The target is the FDX-ACB domain of the phenylalanine--tRNA ligase beta subunit from Lactiplantibacillus plantarum.

Target sequence: SKFPSITRDVAMLIDDDVTNATVVALINKKGGAHLRHVQLFDVYNGSHVPAGKKSLAYTLTYQDQNATLVDDDVTTAFEKVLTALTDELGAEIR

Starting antibody Fv, with heavy (HC) and light (LC) chains each numbered sequentially: VH: EVQLVQSGAEVKKPGSSVKVSCKASGYRFNLYSISWVRQAPGQGLEWMGVIYPGDGETNYAQKFQGRVTITADESTSTAYMELSSLRSEDTAVYYCARPKSVFSLNLFYWGQGTLVTVSS VL: NFMLTQPHSVSESPGKTVTISCTRSSGDIDKNGVQWYQQRPGSAPTTVIYEDTKRPSGVPDRFSGSIDSSSNSASLTISGLKTEDEADYYCQSDDDPLGINVFGGGTKLTVL

Computed backbone of the complex, before any changes:
């Protein structure tokens, strides 16, 4: 594509038994028409992570093949993802 | 490649303040904490405090409470440490450091250090 | 708050093995990660062990970390000592609820 992409990062605390696949599926479901890629880049369950939880961090890449994306529209789409992570998976967003 | 590049050496008089910068690159600045550590000549490492740039929250070692201010500027990906009411015993190399993982508190990536000399 | 106690110095011959201890004064050492840093004169510290036992990329496998819960201590073991291992070594851990980091007093390793 000749149009620039926009990325957003999210880090969360989540129950140990919630899989990466489950999180990625929800992000893709709620991410909107312009979400192109979801990449896990950090996993942590050591000091400062409560027992039974883990830390996951993702980069979400947004792109429209036909136009330059408006930053506010990406923010709106991203906020829906954050809400879904909290409401459906119990994520605590950082 | 994660890099933390600090400002140059400073010579200060007692009673003044110093502000050391730490410019971060190679990662998402707001996701990771930045800690400050100092080392007086011939002495060990001493943790001073931390900032979480995403929300601006700070936590300081009790020894420095009231004299240290740690700040961050997202637009320049730069953290700052300001130490006020300087004394000769504040002569030290000051380091910034970042953890390996978002929620960890280890000090995995280190800046090159900034020598601050306090003398009359 | 808590303290981490290290020996002031250790020495050993090239090719041999040295162990540097780090004892935590209060709270369980196995509940908070222990890091080990190497510092050569005039240089910034570098991480040789993190999260008790893990080695960063580029750190030789002759560096190893361990935890002994019964003595509430951590250890850095360096086998096959080389002259370039001569440095100051610091352990570090945190107080999980407070987010406060504490360093040990440091150990000077001499390789003779």
């Amino acid at each position: 594509s000749k149009f620039p992409s926009i990325t957003r990062d999210v880090a969360m605390l989540i129950d140990d038994d919630v899989t990466n696949a489950t999180v990625v599926a929800l992000i893709n479901k709620k991410g909107g028409a312009h979400l192109r890629h979801v990449q896990l880049f950090d996993v942590y369950n050591g000091s400062h992570v409560p027992a039974g939880k883990k830390s996951l961090a993702y980069t979400l890449t947004y792109q429209d093949q036909n136009a330059t994306l408006v930053d506010d529209d990406v923010t709106t789409a991203f906020e829906k993802v954050l809400t879904a992570l909290t409401d459906e998976l119990g994520a605590e967003i950082r | 490649e994660v890099q933390l590049v600090q400002s140059g050496a400073e010579v200060k008089k007692p009673g003044s303040s110093v502000k050391v910068s730490c410019k971060a690159s190679g990662y998402r600045f707001n996701l990771y904490s930045i800690s400050w550590v100092r080392q007086a000549p011939g002495q060990g490492l001493e943790w001073m405090g931390v900032i979480y740039p995403g929300d601006g929250e700070t936590n300081y070692a009790q020894k420095f409470q009231g004299r240290v201010t740690i700040t961050a500027d997202e637009s320049t990906s730069t953290a700052y440490m300001e130490l006020s009411s300087l004394r000769s015993e504040d002569t030290a190399v000051y380091y910034c450091a970042r953890p390996k993982s978002v929620f960890s508190l280890n000090l995995f990536y280190w800046g090159q250090g900034t020598l601050v000399t306090v003398s009359s | 708050n808590f303290m981490l106690t290290q020996p002031h110095s250790v020495s050993e011959s090239p090719g041999k093995t040295v162990t540097i201890s780090c004892t935590r004064s209060s709270g369980d050492i196995d509940k908070n990660g222990v890091q080990w840093y190497q510092q050569r004169p005039g240089s910034a510290p570098t991480t040789v062990i993190y999260e008790d036992t893990k080695r960063p990329s580029g750190v030789p496998d002759r560096f190893s970390g361990s935890i002994d819960s019964s003595s509430n201590s951590a250890s850095l073991t360096i086998s096959g000592l080389k002259t370039e291992d001569e440095a100051d070594y610091y352990c570090q851990s945190d107080d999980d609820p407070l987010g406060i980091n504490v360093f040990g007093g440091g150990t000077k390793l001499t390789v003779l």

All structures and binding changes here are computational predictions, and none has been checked by measurement.

The first mutant carries HC K100L in CDR-H3 and is predicted to bind as before. The lysine only grazes target D42 and the leucine makes no lasting contact, so the positive charge seems dispensable. The starting Fv remains the parent sequence.

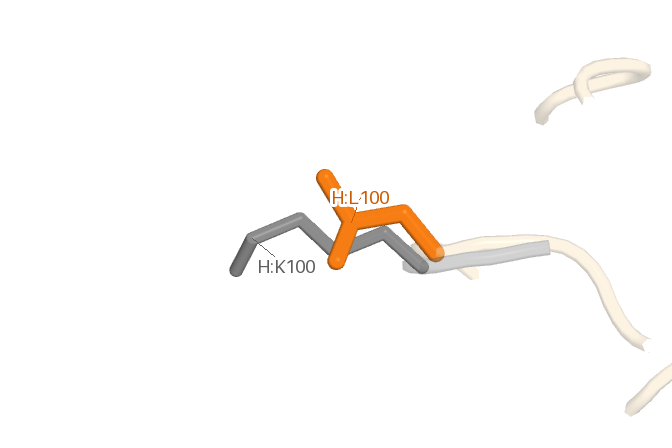
HC K100L, with the old side chain gray and the new one orange; target residues, blue in close-ups, are too distant to appear here. Throughout, dashed lines are the polar contacts of just the one model drawn; the text follows the consensus of the predictions, so the two can differ.

Think of HC F103Q with LC N32T and G33Q as neutral for predicted binding. In CDR-H3, HC F103 rests against target M12, L13, Y44, S55 and R94, and glutamine keeps most of these, trading M12 for V49. In CDR-L1, T32 gives up the hydrogen bond to target S47, while Q33 bonds to target Y44 and, through its backbone, to S47. Gains may be masking losses, and none of the mutations is kept.

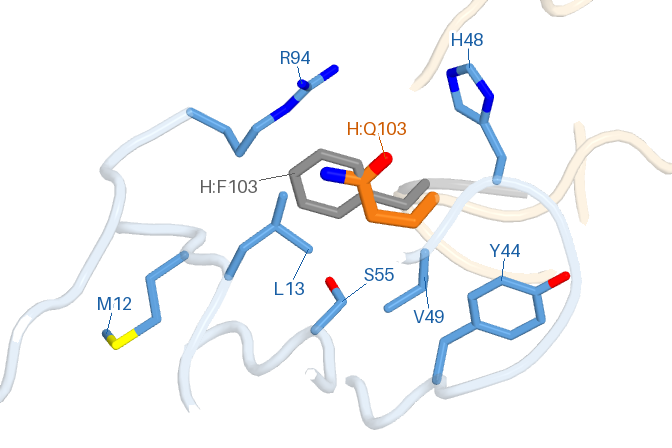
HC F103Q among target M12, L13, Y44, H48, V49, S55 and R94.

Predicted binding after HC Y52D, in CDR-H2, is reduced. The tyrosine packs against target R94, and aspartate replaces that with a salt bridge. An exposed charge pair has to compete with water, so it may be worth less than a ring lying against the arginine. The tyrosine stays.

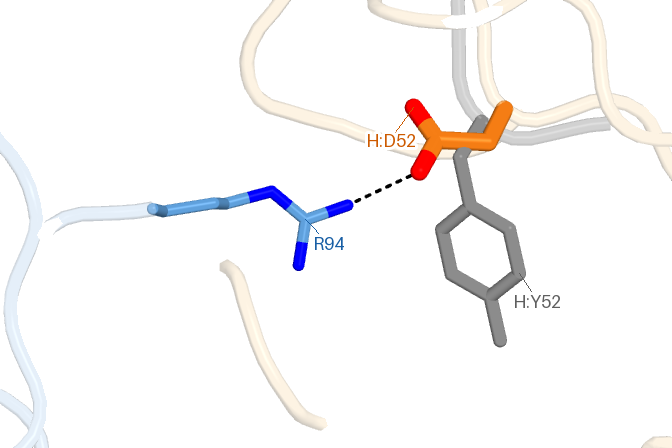
HC Y52D beside target R94.

Were the binder to take on HC F103I and LC D96S, the expected result would be a large loss of binding. These remove both the CDR-H3 ring that meets target Y44 and a CDR-L3 carboxylate that hydrogen bonds to target H48. The mutant has no reliable modelled placement, so its contacts cannot tell us which matters more.

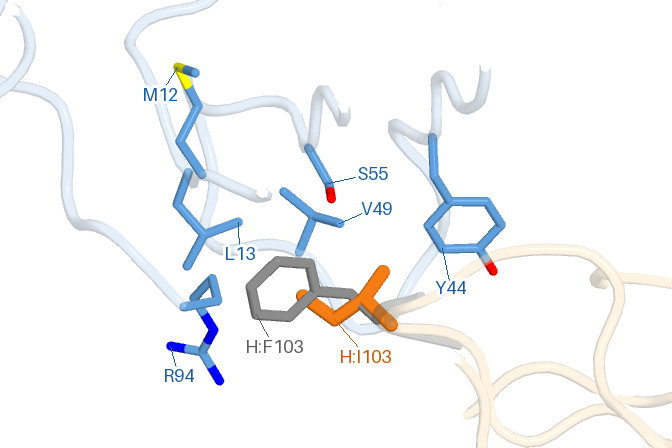
HC F103I with target M12, L13, Y44, V49, S55 and R94.

After HC R28P, N30R and K100L, the binder is predicted to bind tighter. In CDR-H1, HC R28 makes a salt bridge to target D9 and a hydrogen bond to T7. Proline gives up both and sits against target D9 and F41. Nearby, HC L31 shifts from target F41 to A11, while HC Y32 picks up F41 and a hydrogen bond to target D42. Neither residue at HC 30 has a stable contact. Since K100L alone is neutral, a better seated CDR-H1 is a plausible explanation, though no single mutation can take the credit. This becomes the parent sequence.

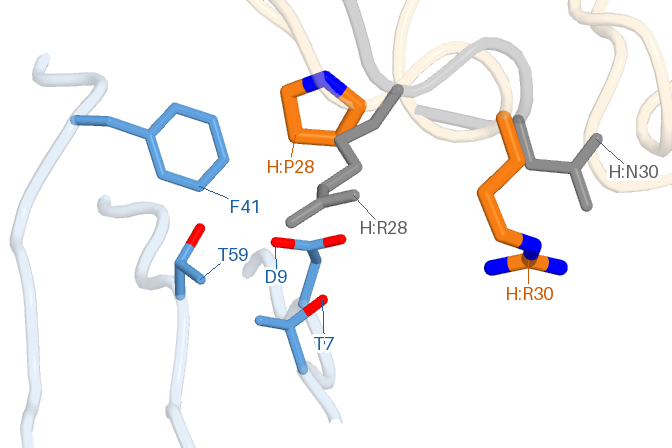
HC R28P and N30R near target T7, D9, F41 and T59.

Think of HC Y32N and F103Y plus LC E51Q as a major downgrade to predicted binding. In the parent sequence, HC Y32 engages target F41 and D42, HC F103 lies against target L13 and Y44, and LC E51 in CDR-L2 hydrogen bonds to target Y44 and S47. Disturbing three loops at once may be too much, but there is no trustworthy model of this complex to check against.

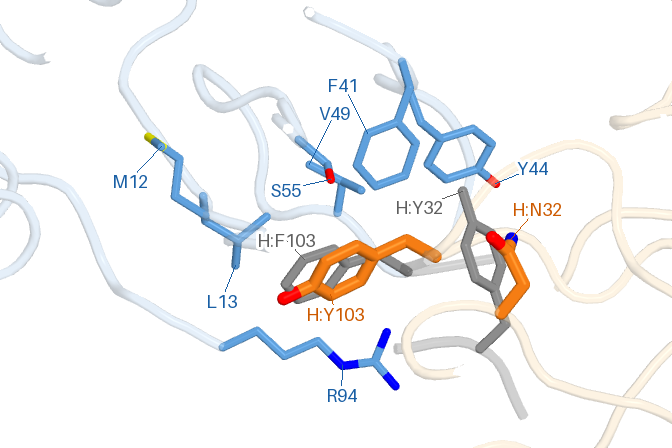
HC F103Y and Y32N with target M12, L13, F41, Y44, V49, S55 and R94.

With HC F103I alone, computed binding is reduced. Isoleucine keeps target L13 and Y44 and adds V49, but loses S55 and R94, and LC D96 loses its hydrogen bond to target H48. Hydrophobicity alone seems insufficient here, perhaps because a branched side chain lacks the ring's reach and flat face.

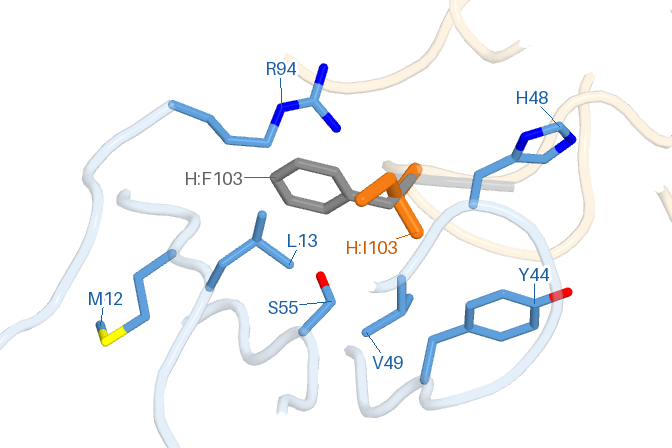
HC F103I amid target M12, L13, Y44, H48, V49, S55 and R94.

Were the binder to adopt HC S101N and LC E51L, the prediction would be essentially no change in binding. HC N101, in CDR-H3, keeps serine's hydrogen bond to target D42 and adds one to the backbone of target V43. LC L51 still touches target Y44 but cannot make glutamate's hydrogen bonds to Y44 and S47. The effects may cancel, and the parent sequence stands.

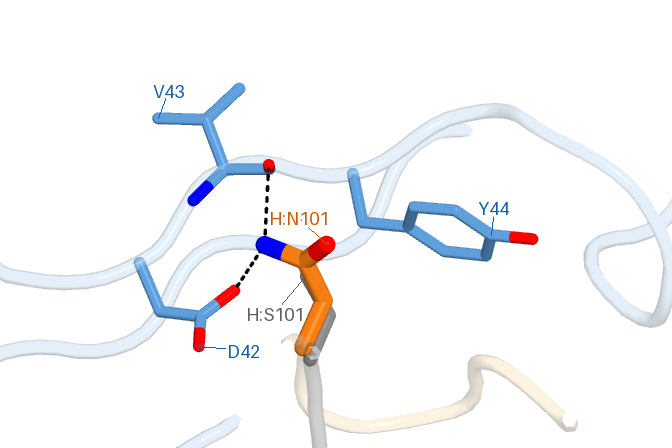
HC S101N next to target D42, V43 and Y44.

After HC P99A and N106D, the binder is expected to bind slightly tighter. Neither CDR-H3 position holds a lasting contact with the target before or after, so contacts do not explain the gain. An effect on loop shape or flexibility is possible. Both mutations are carried forward.

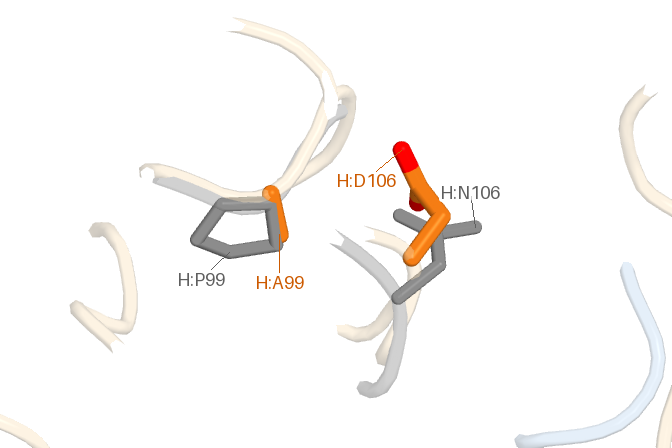
HC P99A and N106D, with no target residue near enough to draw.

Consider HC F103I with LC N32Y and D96S a steep downgrade in modelled binding. The isoleucine touches all of phenylalanine's partners plus target H48 and V49, and LC 32 stays marginal near target S47. However, LC S96 loses the hydrogen bond and most of the contact with target H48. The bonds from HC S101 to target D42 and from LC E51 to the target S47 backbone also go. Touching more residues apparently cannot repay those polar losses.

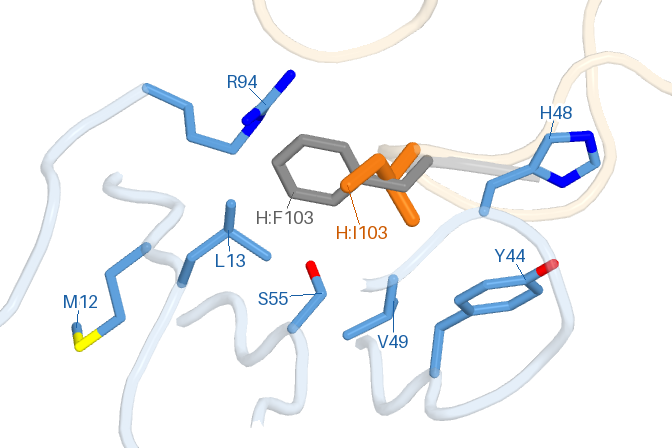
HC F103I surrounded by target M12, L13, Y44, H48, V49, S55 and R94.

Predicted binding after HC S104A is slightly improved. Both serine and alanine at this CDR-H3 position lie against target Y44, so the contacts show no clear reason. Perhaps a plain methyl suits the aromatic ring better than a hydroxyl that has no hydrogen bond to the target. HC A104 joins the parent sequence.

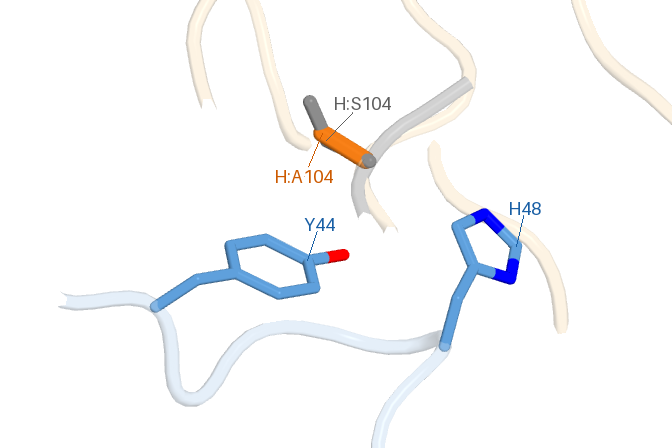
HC S104A beside target Y44 and H48.

Were the binder to take on HC F103I and A104S, a loss of binding would be expected. Isoleucine gains target V49 but lets go of R94, and HC S101 loses its bond to target D42. Serine still meets target Y44, but reverses the small gain from alanine. Given their separate results, both mutations probably contribute.

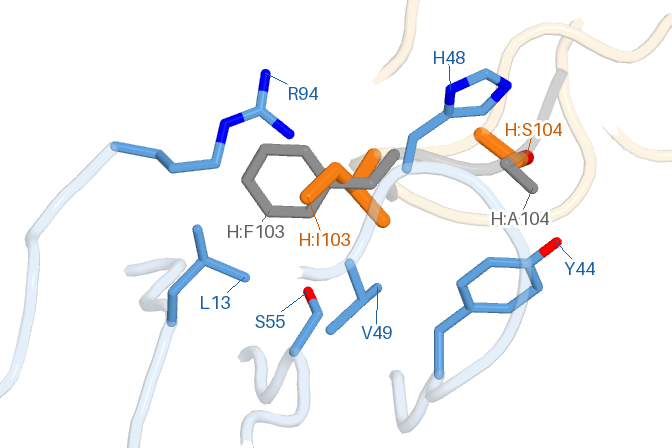
HC F103I and A104S with target L13, Y44, H48, V49, S55 and R94.

After HC P28R and A104S plus LC D96S, the binder is predicted to bind more loosely. Arginine recovers the salt bridge to target D9 but loses proline's contact with F41. HC S104 stays on target Y44, LC S96 hardly reaches target H48, and HC S101 again loses its bond to target D42. The restored charge pair does not appear to cover the combined cost.

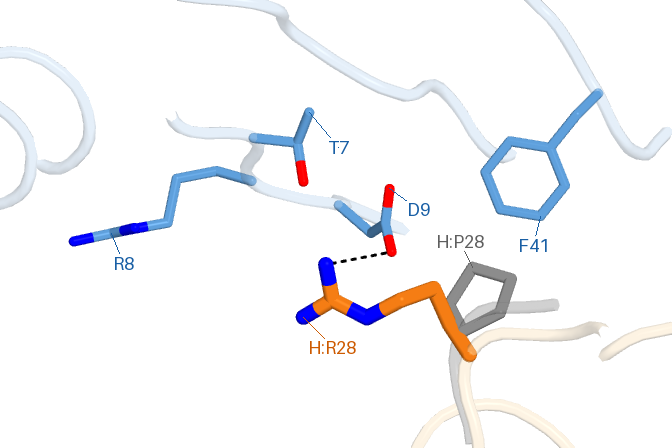
HC P28R near target T7, R8, D9 and F41.

Think of HC L31V with LC D96L as a downgrade to computed binding. Valine keeps target A11 and adds F41. Leucine still packs against target H48 but cannot hydrogen bond to it, and the bonds from LC D94 to H48 and HC S101 to target D42 disappear. This suggests the histidine prefers acidic partners, although the two mutations are not separated.

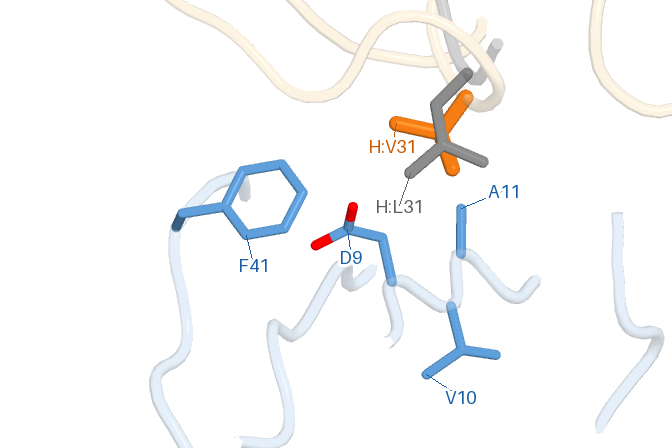
HC L31V with target D9, V10, A11 and F41.

Modelled binding after HC F103I alone, now on the parent sequence carrying HC A104, is slightly reduced. Isoleucine holds on to target Y44 and R94 and adds V49, but drops L13 and S55. The contacts it gives up vary with the background, which suggests it fits this pocket less consistently than the ring. Phenylalanine stays.

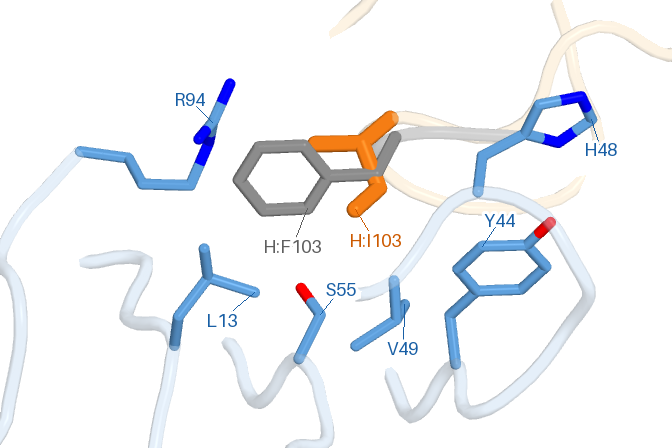
HC F103I with target L13, Y44, H48, V49, S55 and R94.

Were the binder to take on HC V102N with LC N32Y and D96N, the predicted result would be a loss of binding. HC 102, in CDR-H3, bonds to target D42 through its backbone, which asparagine preserves. LC Y32 loses the backbone hydrogen bonds that N32 makes to target S47 and H48, and LC N96 only brushes H48. A weaker hold on that loop is a reasonable reading, though HC F103 also slips off target L13.

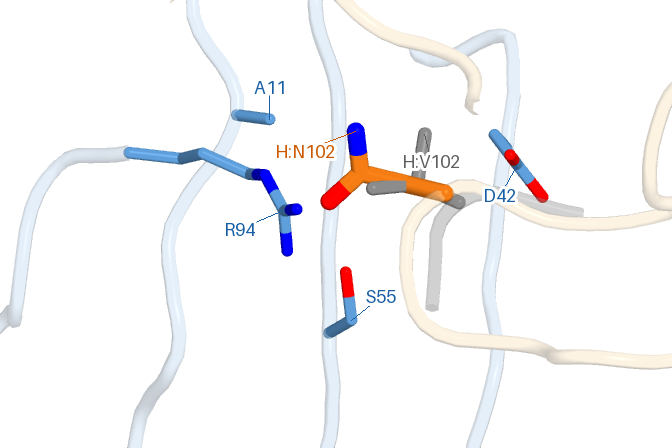
HC V102N near target A11, D42, S55 and R94.

After HC P28R and F103Y plus LC D96I, the binder is expected to bind slightly more loosely. This time arginine keeps target F41 while adding a salt bridge to D9 and a hydrogen bond to T59. Tyrosine retains phenylalanine's partners and gains target V49. LC I96 lies against target S47 and H48 without aspartate's hydrogen bond, and HC S101 loses its bond to target D42. The preserved ring and added contacts may soften those losses, but the mutations are not kept.

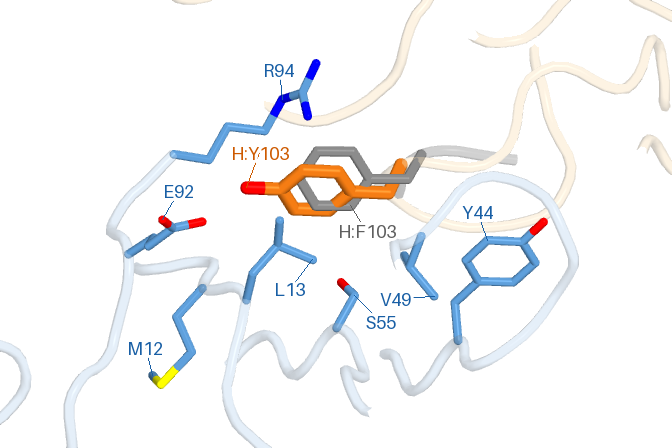
HC F103Y among target M12, L13, Y44, V49, S55, E92 and R94.

The best design overall carries HC R28P, N30R, P99A, K100L, S104A and N106D, with the light chain unchanged. It is predicted to bind far better than the starting Fv, with moderate confidence in the modelled interface.

Final sequence: VH: EVQLVQSGAEVKKPGSSVKVSCKASGYPFRLYSISWVRQAPGQGLEWMGVIYPGDGETNYAQKFQGRVTITADESTSTAYMELSSLRSEDTAVYYCARALSVFALDLFYWGQGTLVTVSS VL: NFMLTQPHSVSESPGKTVTISCTRSSGDIDKNGVQWYQQRPGSAPTTVIYEDTKRPSGVPDRFSGSIDSSSNSASLTISGLKTEDEADYYCQSDDDPLGINVFGGGTKLTVL

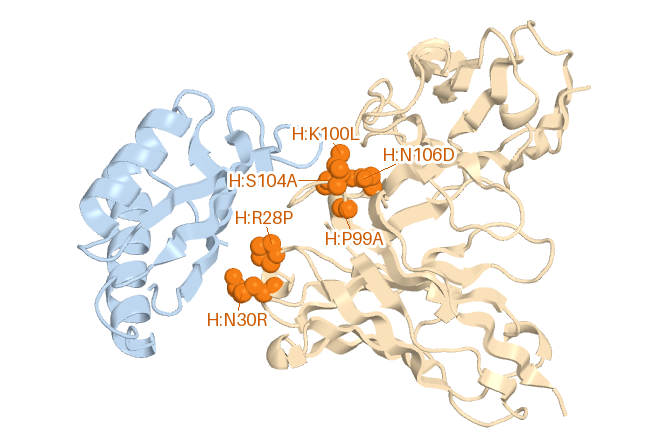
The whole final complex, with the target pale blue, the binder pale orange and the side chains that differ from the start as orange spheres.

For this target, the predictions favor a CDR-H3 built around phenylalanine at HC 103, set against target L13, Y44, S55 and R94, with a small nonpolar alanine at HC 104 beside Y44. Target D42 takes hydrogen bonds from HC Y32, S101 and the V102 backbone. In CDR-H1, the favored arrangement has proline at HC 28 against target D9 and F41, and leucine at HC 31 against target A11. The light chain supplies polar partners, with LC E51 bonding to target Y44 and S47, the LC N32 backbone to target S47 and H48, and the acidic LC D94 and D96 to target H48.

The predictions argue against isoleucine at HC 103 and against trading HC Y52 for a salt-bridging aspartate. They also favor keeping LC D96, since every mutant that replaces it fares worse, though always alongside other mutations.